Our target is the energy transducer TonB from the bacterium Mucilaginibacter, and the sequence we work with may be only one domain of it. TonB proteins are best known for passing energy from the inner membrane to transporters in the outer membrane.

Target sequence: MKYLLIIICAFTYTSAKAQTDTLTAADTAVYIAVQQPVEFPGGPEKLKTTVAKMVRYPADAREKRIQGKVIVSFIVEKDGKLTHLKILQHLSDDTDAEALRVVGNLPKWKPGVQSGKVIRQEWTVAVPFYLGEFKMF

Where does a binder sit on it? Mostly in two neighbouring regions. One is a loop running from I32 to P37, with E39 just beyond: I32, A33, V34 and P37 are greasy, Q35 and Q36 are polar, and E39 is acidic. The other is a set of strands offering I71 and L88 as greasy ground, W123 as a broad aromatic surface, and Q89, Q121 and T124 as polar partners. Q114 lies in a loop nearby.

The binder is a small protein of 85 residues that meets this site with two helices.

Starting binder: SFEEDMKELSEIEAQVIKNFKAQAEQIILVYKIKMENNKGSSEEKKMEITRDFMKNMADNIAIFLQQMFQVHKLMLLAQIKEALN

Predicted structure:
Amino acid sequence: MKYLLIIICAFTYTSAKAQTDTLTAADTAVYIAVQQPVEFPGGPEKLKTTVAKMVRYPADAREKRIQGKVIVSFIVEKDGKLTHLKILQHLSDDTDAEALRVVGNLPKWKPGVQSGKVIRQEWTVAVPFYLGEFKMF
Amino acid sequence: SFEEDMKELSEIEAQVIKNFKAQAEQIILVYKIKMENNKGSSEEKKMEITRDFMKNMADNIAIFLQQMFQVHKLMLLAQIKEALN
Repeated sequence: MKYLLIIICAFTYTSAKAQTDTLTAADTAVYIAVQQPVEFPGGPEKLKTTVAKMVRYPADAREKRIQGKVIVSFIVEKDGKLTHLKILQHLSDDTDAEALRVVGNLPKWKPGVQSGKVIRQEWTVAVPFYLGEFKMF
Repeated sequence: SFEEDMKELSEIEAQVIKNFKAQAEQIILVYKIKMENNKGSSEEKKMEITRDFMKNMADNIAIFLQQMFQVHKLMLLAQIKEALN
């Protein structure tokens, strides 16, 4: 973004001395900053801690010692909202419902960018349910 | 300066690699889960899932190669400019 704009300005300003067809600033700008996937604000480590703080282990799943991951798929819209939430990998009815609640309450994501345009992009998040974190009690 | 330019290009290189890996991991994960969920499905459905995976991965690889070429081209030009100065 900032670096791309600096490169564009430098090439266009420096004049005709280096005016080969292959080194125009426009060509460089298009090729350097073409794709960025969706990203949770603060990156993947922040996503993990945010999900961990939000998860409420369902009482019956804990009693039955149900453990594993629920994988939720969704679309990150151009405005960063999450839509079309669905369970891609099931664990149990109660854990699946909790995973949908958690993902549905995440803050807006940074949307994906392709060819300089904001796009709608499918993504997934794992919501873990493991009792090992409570063994110390 | 040359050092500052090379540092910025190196940071872009790292971001390009990070973006490629993140996208590739998502494409692979979705493929594995969709194939698992469709073990009993028709061969046409399985072929559709595989075709989507191949297309998405090929697109990801093409973008990665294009971006890496441009980053390394700019690094080389910066090195040549420094050597000639």

In helix 1 of this binder, I12 sits against target I32, N19 hydrogen-bonds to the backbone of Q35 and rests on P37, and Q23 hydrogen-bonds to Q121. Further along, Q26 covers W123 and hydrogen-bonds to T124, I33 fits against I71 and L88, and N37 hydrogen-bonds to the backbone of L88. Helix 2 adds I63 against Q35, L74 against I32 and L77 against target L23. Keep one caution in mind: every structure and every binding change described here is a computer prediction, and none was measured in a lab. We change the binder step by step, always starting from the best version so far, which we call the parent.

What happens if we remove a positive charge that touches nothing? The first step makes the mutation K73→Q in helix 2, where K73 has no steady contact with the target.

Result: predicted affinity is essentially unchanged, so the parent stays. Q73 only grazes target Q19 and L23, and the binder shifts a little, with N19, V30 and Q67 picking up contacts on Q36, L88 and Q35. A side chain that was doing no work at the interface probably had little to lose.

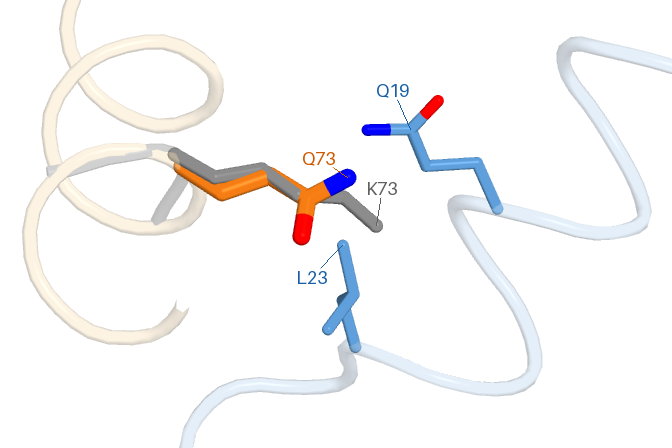
Close-up of K73→Q near target residues Q19 and L23, with the old side chain in gray, the new one in orange and the target in blue. These views use one predicted model apiece and draw its polar contacts as dashes; a bond that most other predictions lack is treated as absent in the text.

Does a slightly shorter amide matter at the edge of the site? The mutation is Q70→N in helix 2, where Q70 lightly touches target Y31 and I32.

Result: the modelled interaction is about as strong as before, and the parent is kept. N70 has no steady contact, while Q67 gains one with Q35 as the pose shifts. The old contact was slight, which may be why its loss costs so little.

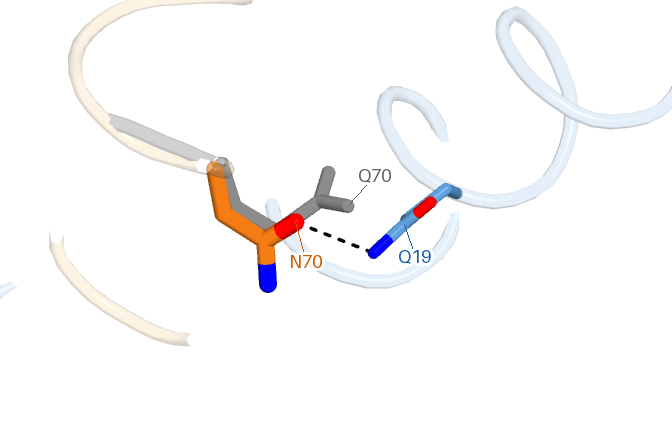
Close-up of Q70→N, with target residue Q19 drawn.

Now the same kind of shortening, one helical turn earlier. Q67 lies over the loop and lightly touches target A33, V34 and Q35. What does Q67→N do?

Result: this one is expected to be a weaker binder, and the parent stands. The model no longer settles on a reliable placement, so there are no new contacts to read. Asparagine keeps the amide but has a shorter reach, which is a plausible reason for the loss over this loop.

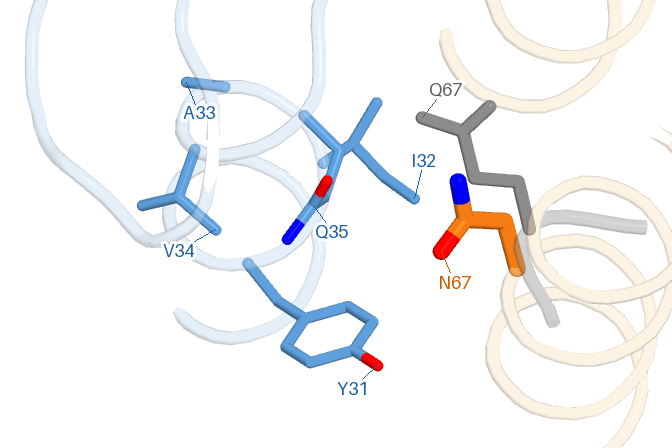
Close-up of Q67→N, with target residues Y31, I32, A33, V34 and Q35.

What if four mutations arrive together? They are S10→E in helix 1, and E44→A, D59→T and A78→V in helix 2. None of the four original residues has a steady contact with the target.

Result: the set is predicted to boost binding by a large margin, and all four mutations are carried forward in a new parent. The binder takes up a different pose, in which T59 rests on target A33 while the other three new residues still touch nothing. Losing a charge beside a small greasy residue may help at position 59, but the four came as a package and no single one can claim the gain.

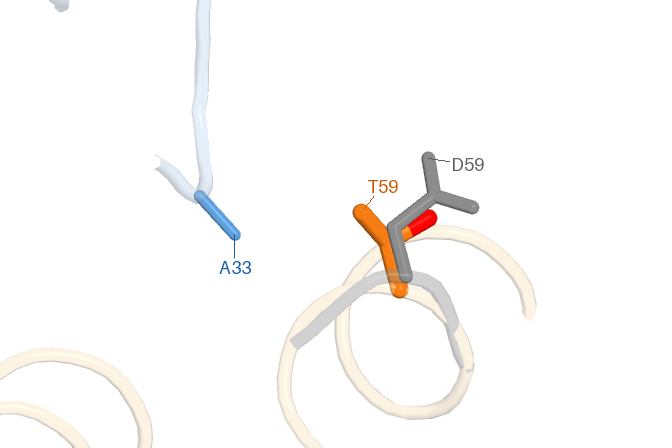
Close-up of D59→T beside target residue A33.

Can bulkier rings improve on two asparagines? The step pairs N19→H with N56→W. In the parent, N19 hydrogen-bonds to the backbone of target Q35 and rests on P37, while N56 in helix 2 sits against I32.

Result: predicted affinity is far lower, and we return to the parent. Neither new residue is placed with any confidence. Both rings are larger than the side chains they replace, so crowding is a fair guess, though the step cannot say which mutation does the harm.

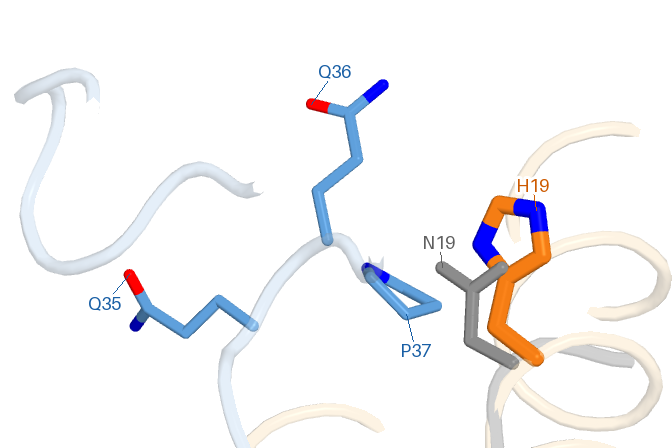
Close-up of N19→H laid onto the earlier pose, with target residues Q35, Q36 and P37.

How much does a long amide matter beside the tryptophan? Q26 covers target W123 and hydrogen-bonds to both the backbone and the side chain of T124. The step combines Q26→S with N60→Q, where N60 only brushes A33.

Result: the pair is predicted to destabilize the complex severely, so the parent remains. No dependable pose is left to inspect. Serine is much shorter than glutamine and may not be able to cover W123 and reach T124 at once, but N60→Q shares the blame until something separates them.

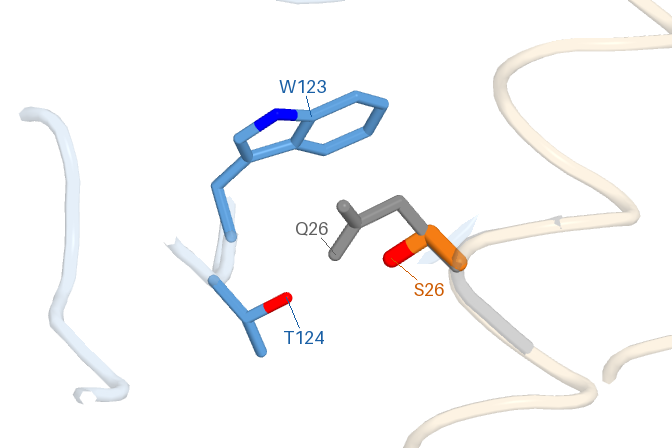
Close-up of Q26→S laid onto the earlier pose, with target residues W123 and T124.

Is a polar side chain the best choice in a greasy pocket? In the parent, Q23 touches target A33, P37 and W123 and hydrogen-bonds to the backbone of V34. The mutation is Q23→L, on its own.

Result: this is expected to be a stronger binder, by a clear margin, and L23 joins the new parent. Leucine holds the same three neighbours and gives up the hydrogen bond. The likely reason is that a greasy side chain suits A33, P37 and W123 well enough to repay that loss.

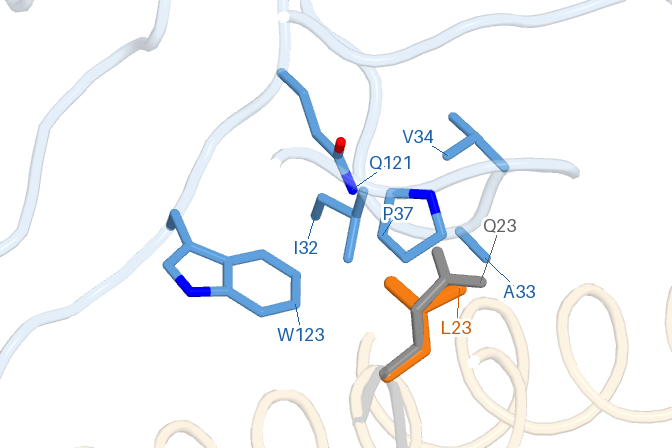
Close-up of Q23→L among target residues I32, A33, V34, P37, Q121 and W123.

Will a large aromatic residue find something to hold near the start of helix 1? D5 has no steady target contact, and the mutation is D5→F.

Result: there is no real change in predicted binding, and the parent is retained. The pose shifts slightly, but F5 finds no partner on the target either. A greasy ring brings little if it has nothing to rest on.

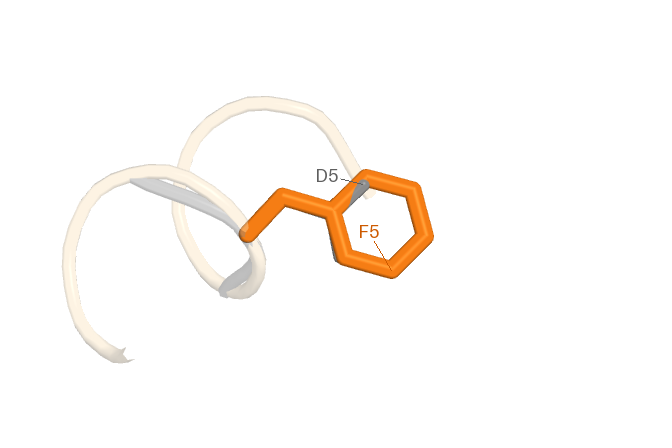
Close-up of D5→F, with no target residue close enough to be drawn.

Suppose we put the glutamine back. Does the gain vanish? L23 touches target A33, P37 and W123, and the step makes L23→Q together with K81→E, at a helix 2 position with no target contact.

Result: the modelled interaction comes out level with the parent, which we keep. Q23 touches the same three residues and hydrogen-bonds to Q121 and the backbone of V34. Elsewhere, D5 forms a salt bridge with target K2, A22 meets W123 and I63 meets F11. These extra contacts may offset the loss of leucine, so its advantage looks real but modest.

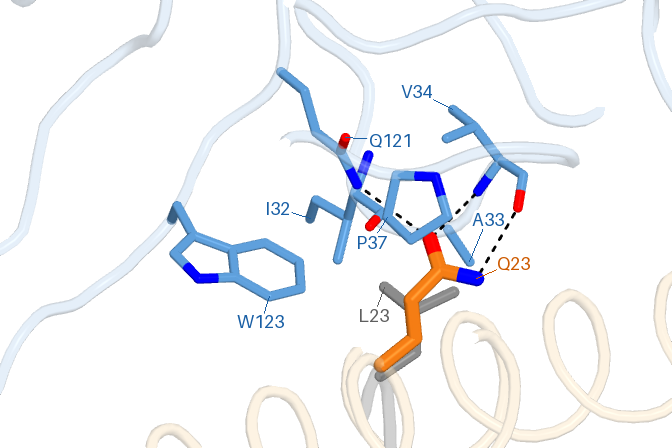
Close-up of L23→Q among target residues I32, A33, V34, P37, Q121 and W123.

And if glutamine returns in different company? This step makes L23→Q along with E10→S, F69→Y and V78→A. L23 has the contacts just described, and the other three residues touch nothing on the target.

Result: predicted affinity drops sharply, and the parent holds. The pose is different, with Q23 keeping only W123 and losing A33 and P37. Two of the mutations, E10→S and V78→A, undo changes that came in with the earlier group of four, so that group may matter to how the binder sits. The contacts do not show which mutation is responsible.

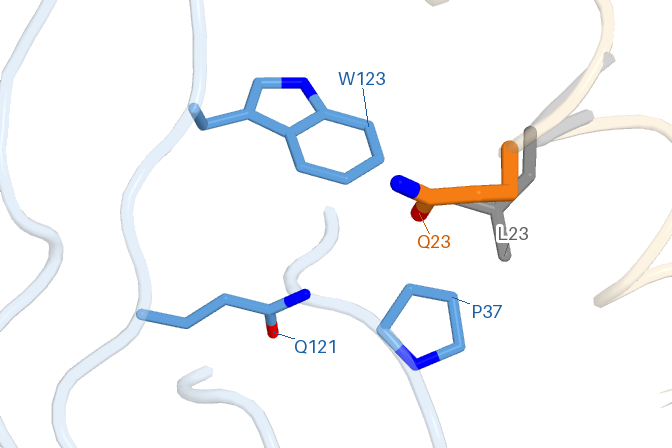
Close-up of L23→Q, with target residues P37, Q121 and W123.

What does added negative charge do across the interface? The step makes N19→I, N37→D, N56→E and Q70→E. In the parent, N19 rests on target P37, N37 hydrogen-bonds to the backbone of L88, N56 sits against I32 and Q70 against F11.

Result: the combination is predicted to diminish binding greatly, and it is dropped. The model gives no trustworthy pose. Acids are a poor match for greasy partners such as I32 and F11, which may explain part of the loss, but the four effects cannot be told apart.

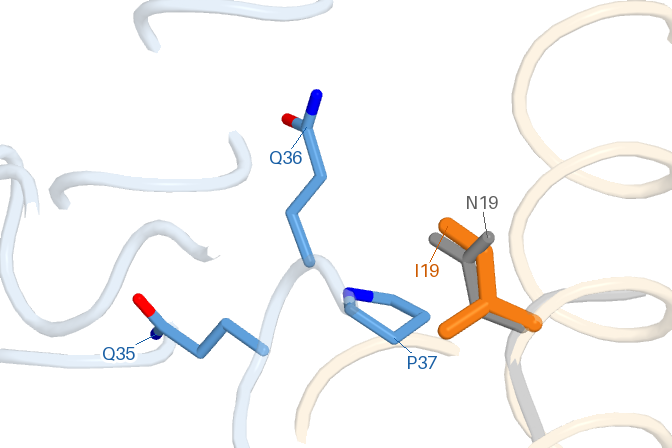
Close-up of N19→I laid onto the earlier pose, with target residues Q35, Q36 and P37.

Can several contact residues be swapped at once? The mutations are L23→N, Q26→S, N56→K and I63→M. L23 touches target A33, P37 and W123; Q26 covers W123 and hydrogen-bonds to T124; N56 sits against I32; and I63 sits against V34 and Q35.

Result: a much weaker binder is expected, and the parent survives. Once more, no reliable pose emerges. All four positions touch the target, and at 23 and 26 the new side chains are smaller, so lost coverage around W123 is a reasonable suspicion, not a proven cause.

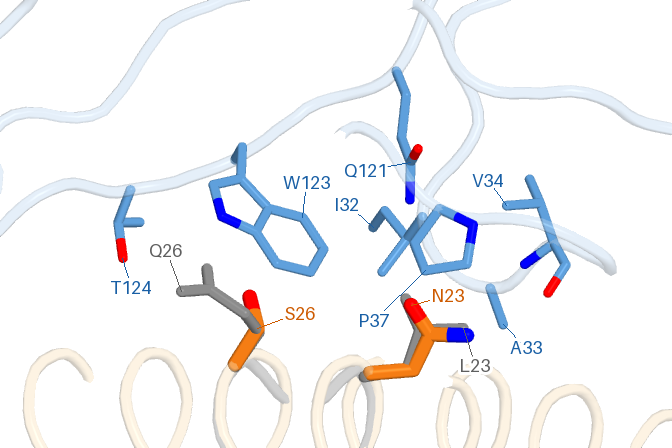
Close-up of L23→N and Q26→S laid onto the earlier pose, with target residues I32, A33, V34, P37, Q121, W123 and T124.

What if a charge replaces a greasy contact in helix 1? I12 now sits against target L4, and L29 lightly touches T124. The step makes I12→E and L29→H.

Result: the modelled interaction gets weaker, and the parent is kept. E12 has no steady contact, while H29 grazes I71 as well as T124. A charged side chain is an unlikely partner for L4, which fits the loss, although the histidine may contribute too.

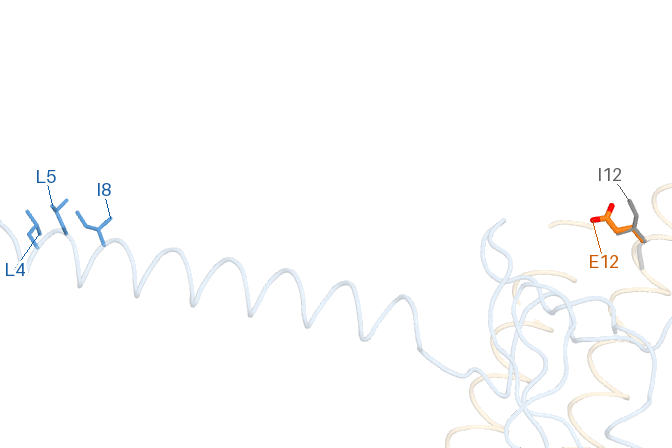
Close-up of I12→E near target residues L4, L5 and I8.

Two more contact positions: A22 lightly touches target W123, and I63 sits against V34 and Q35. What do A22→G and I63→E do together?

Result: the pair is predicted to destabilize the complex strongly, so neither is carried forward. The pose changes, G22 still grazes W123, and E63 now meets Q35 and Q114 instead of V34. An acid has little to offer greasy V34, but from this step alone we cannot say how much each mutation costs.

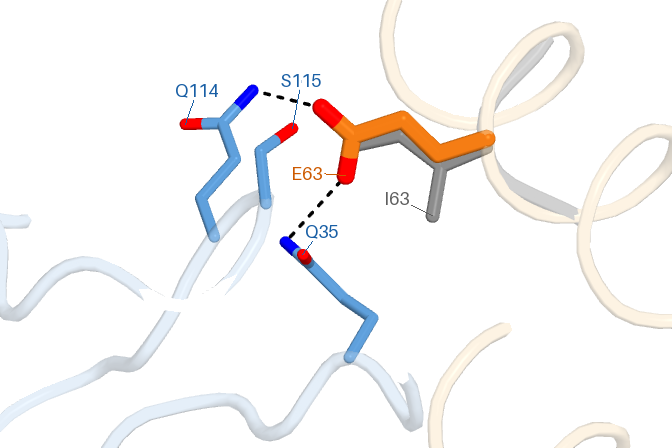
Close-up of I63→E near target residues Q35, Q114 and S115.

So let us isolate one of them. The mutation is A22→G alone, with A22 still lightly touching target W123.

Result: predicted binding again falls a long way, and the parent stays. This single change is enough for a large loss, though G22 makes the same light contact. The contacts do not explain it; glycine makes a helix more flexible, and that is the likeliest reason.

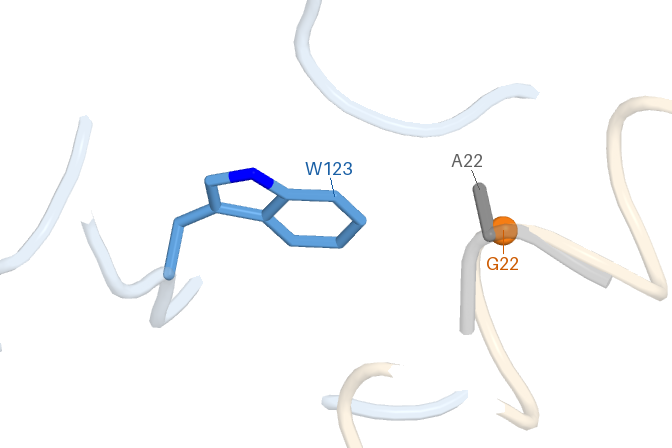
Close-up of A22→G beside target residue W123.

Would an aromatic ring serve better than an acid at position 8? E8 hydrogen-bonds to the backbone of target M1 and K2, and the mutation is E8→Y.

Result: predicted affinity is far lower, and E8 stays in the parent. The pose is different, with Y8 resting on target Y31 and the hydrogen bonds gone. The new ring contact evidently does not make up for what is lost, perhaps including the attraction between a negative side chain and positively charged K2.

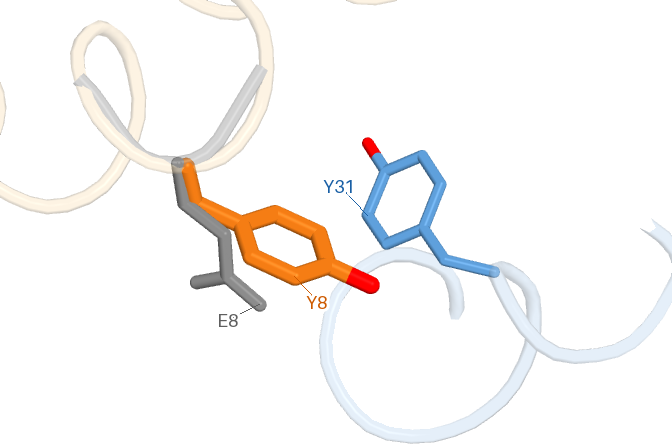
Close-up of E8→Y, with target residue Y31.

Can small changes in greasy character still matter? The step pairs L9→V, at a position with no steady target contact, with N60→L, where N60 brushes A33.

Result: the pair is predicted to stabilize the complex by a clear margin, and both mutations enter the new parent. V9 still touches nothing, L60 still only grazes A33, and L23 loses its contact with A33. Leucine is a more natural neighbour for alanine than asparagine is, but the contacts do not really account for the gain, and the two mutations are not separated.

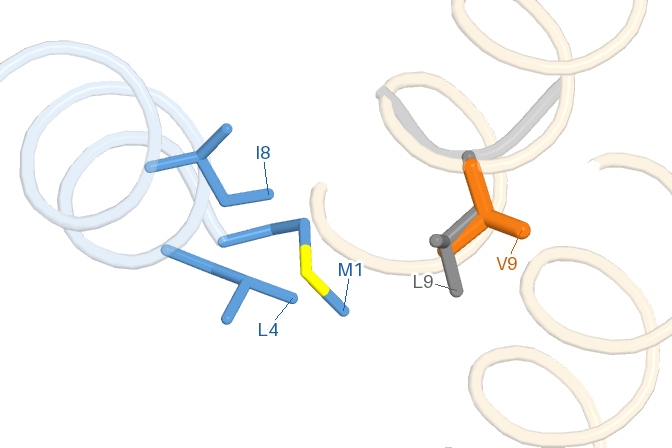
Close-up of L9→V near target residues M1, L4 and I8.

How exact must the greasy residues be? The step makes D5→E, L23→I, I27→S and I63→L. D5 touches nothing; L23 sits against target P37 and W123; I27 against I32; and I63 against A33, V34 and Q35.

Result: a far weaker binder is predicted, and the parent is unchanged. I23 gains V34, but S27 only grazes I32, L63 no longer touches Q35, and Q67 loses its hydrogen bond to the backbone of Q35. Polar serine is a poor substitute against I32, a likely part of the loss, though the mutations cannot be separated.

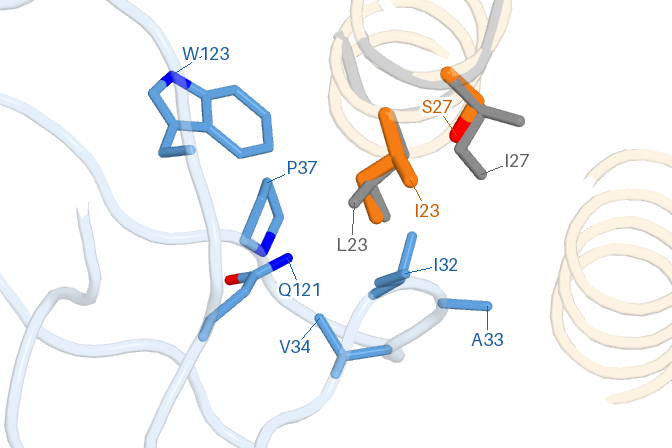
Close-up of L23→I and I27→S, with target residues I32, A33, V34, P37, Q121 and W123.

The best design overall is therefore the parent that enters that step. It differs from the starting binder by S10→E, E44→A, D59→T, A78→V, Q23→L, L9→V and N60→L, and its predicted affinity is far higher.

Final binder: SFEEDMKEVEEIEAQVIKNFKALAEQIILVYKIKMENNKGSSEAKKMEITRDFMKNMATLIAIFLQQMFQVHKLMLLVQIKEALN

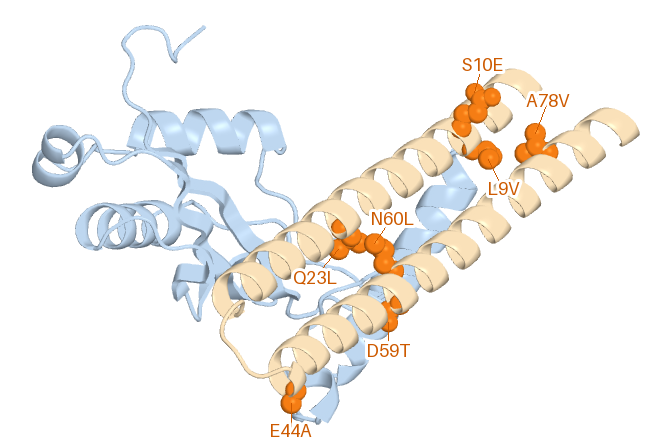
The whole final complex, with the target in pale blue, the binder in pale orange, and the side chains that differ from the start shown as orange spheres.

What, then, does this target want from a binder? The predictions favor a helix 1 that alternates greasy and polar contacts. Leucine at 23 suits P37 and W123, although glutamine came out level in one pairing. Isoleucines at 27 and 33 cover I32 and the I71 and L88 patch, with V30 and K34 also against L88. Between them, polar residues do precise work: N19 at Q36 and P37, Q26 at W123 and T124, and N37 at the backbone of L88. K18 adds a salt bridge to E39, a sensible match of opposite charges.

From helix 2, the loop appears to want modest, mostly uncharged side chains: N56 against I32, T59 and I63 against A33, and Q67 long enough to hydrogen-bond to the backbone of Q35.

What should be avoided? The clearest warnings come from single mutations: glycine at 22, tyrosine at 8 and a shortened amide at 67 are all predicted to hurt. Replacing N19, Q26, N56 or I63 also went badly each time, but always in company, so those warnings are strong hints and not proof. Positions that barely meet the target, such as 5, 70 and 73, tolerated at least one single mutation, and changing them alone brought no predicted gain.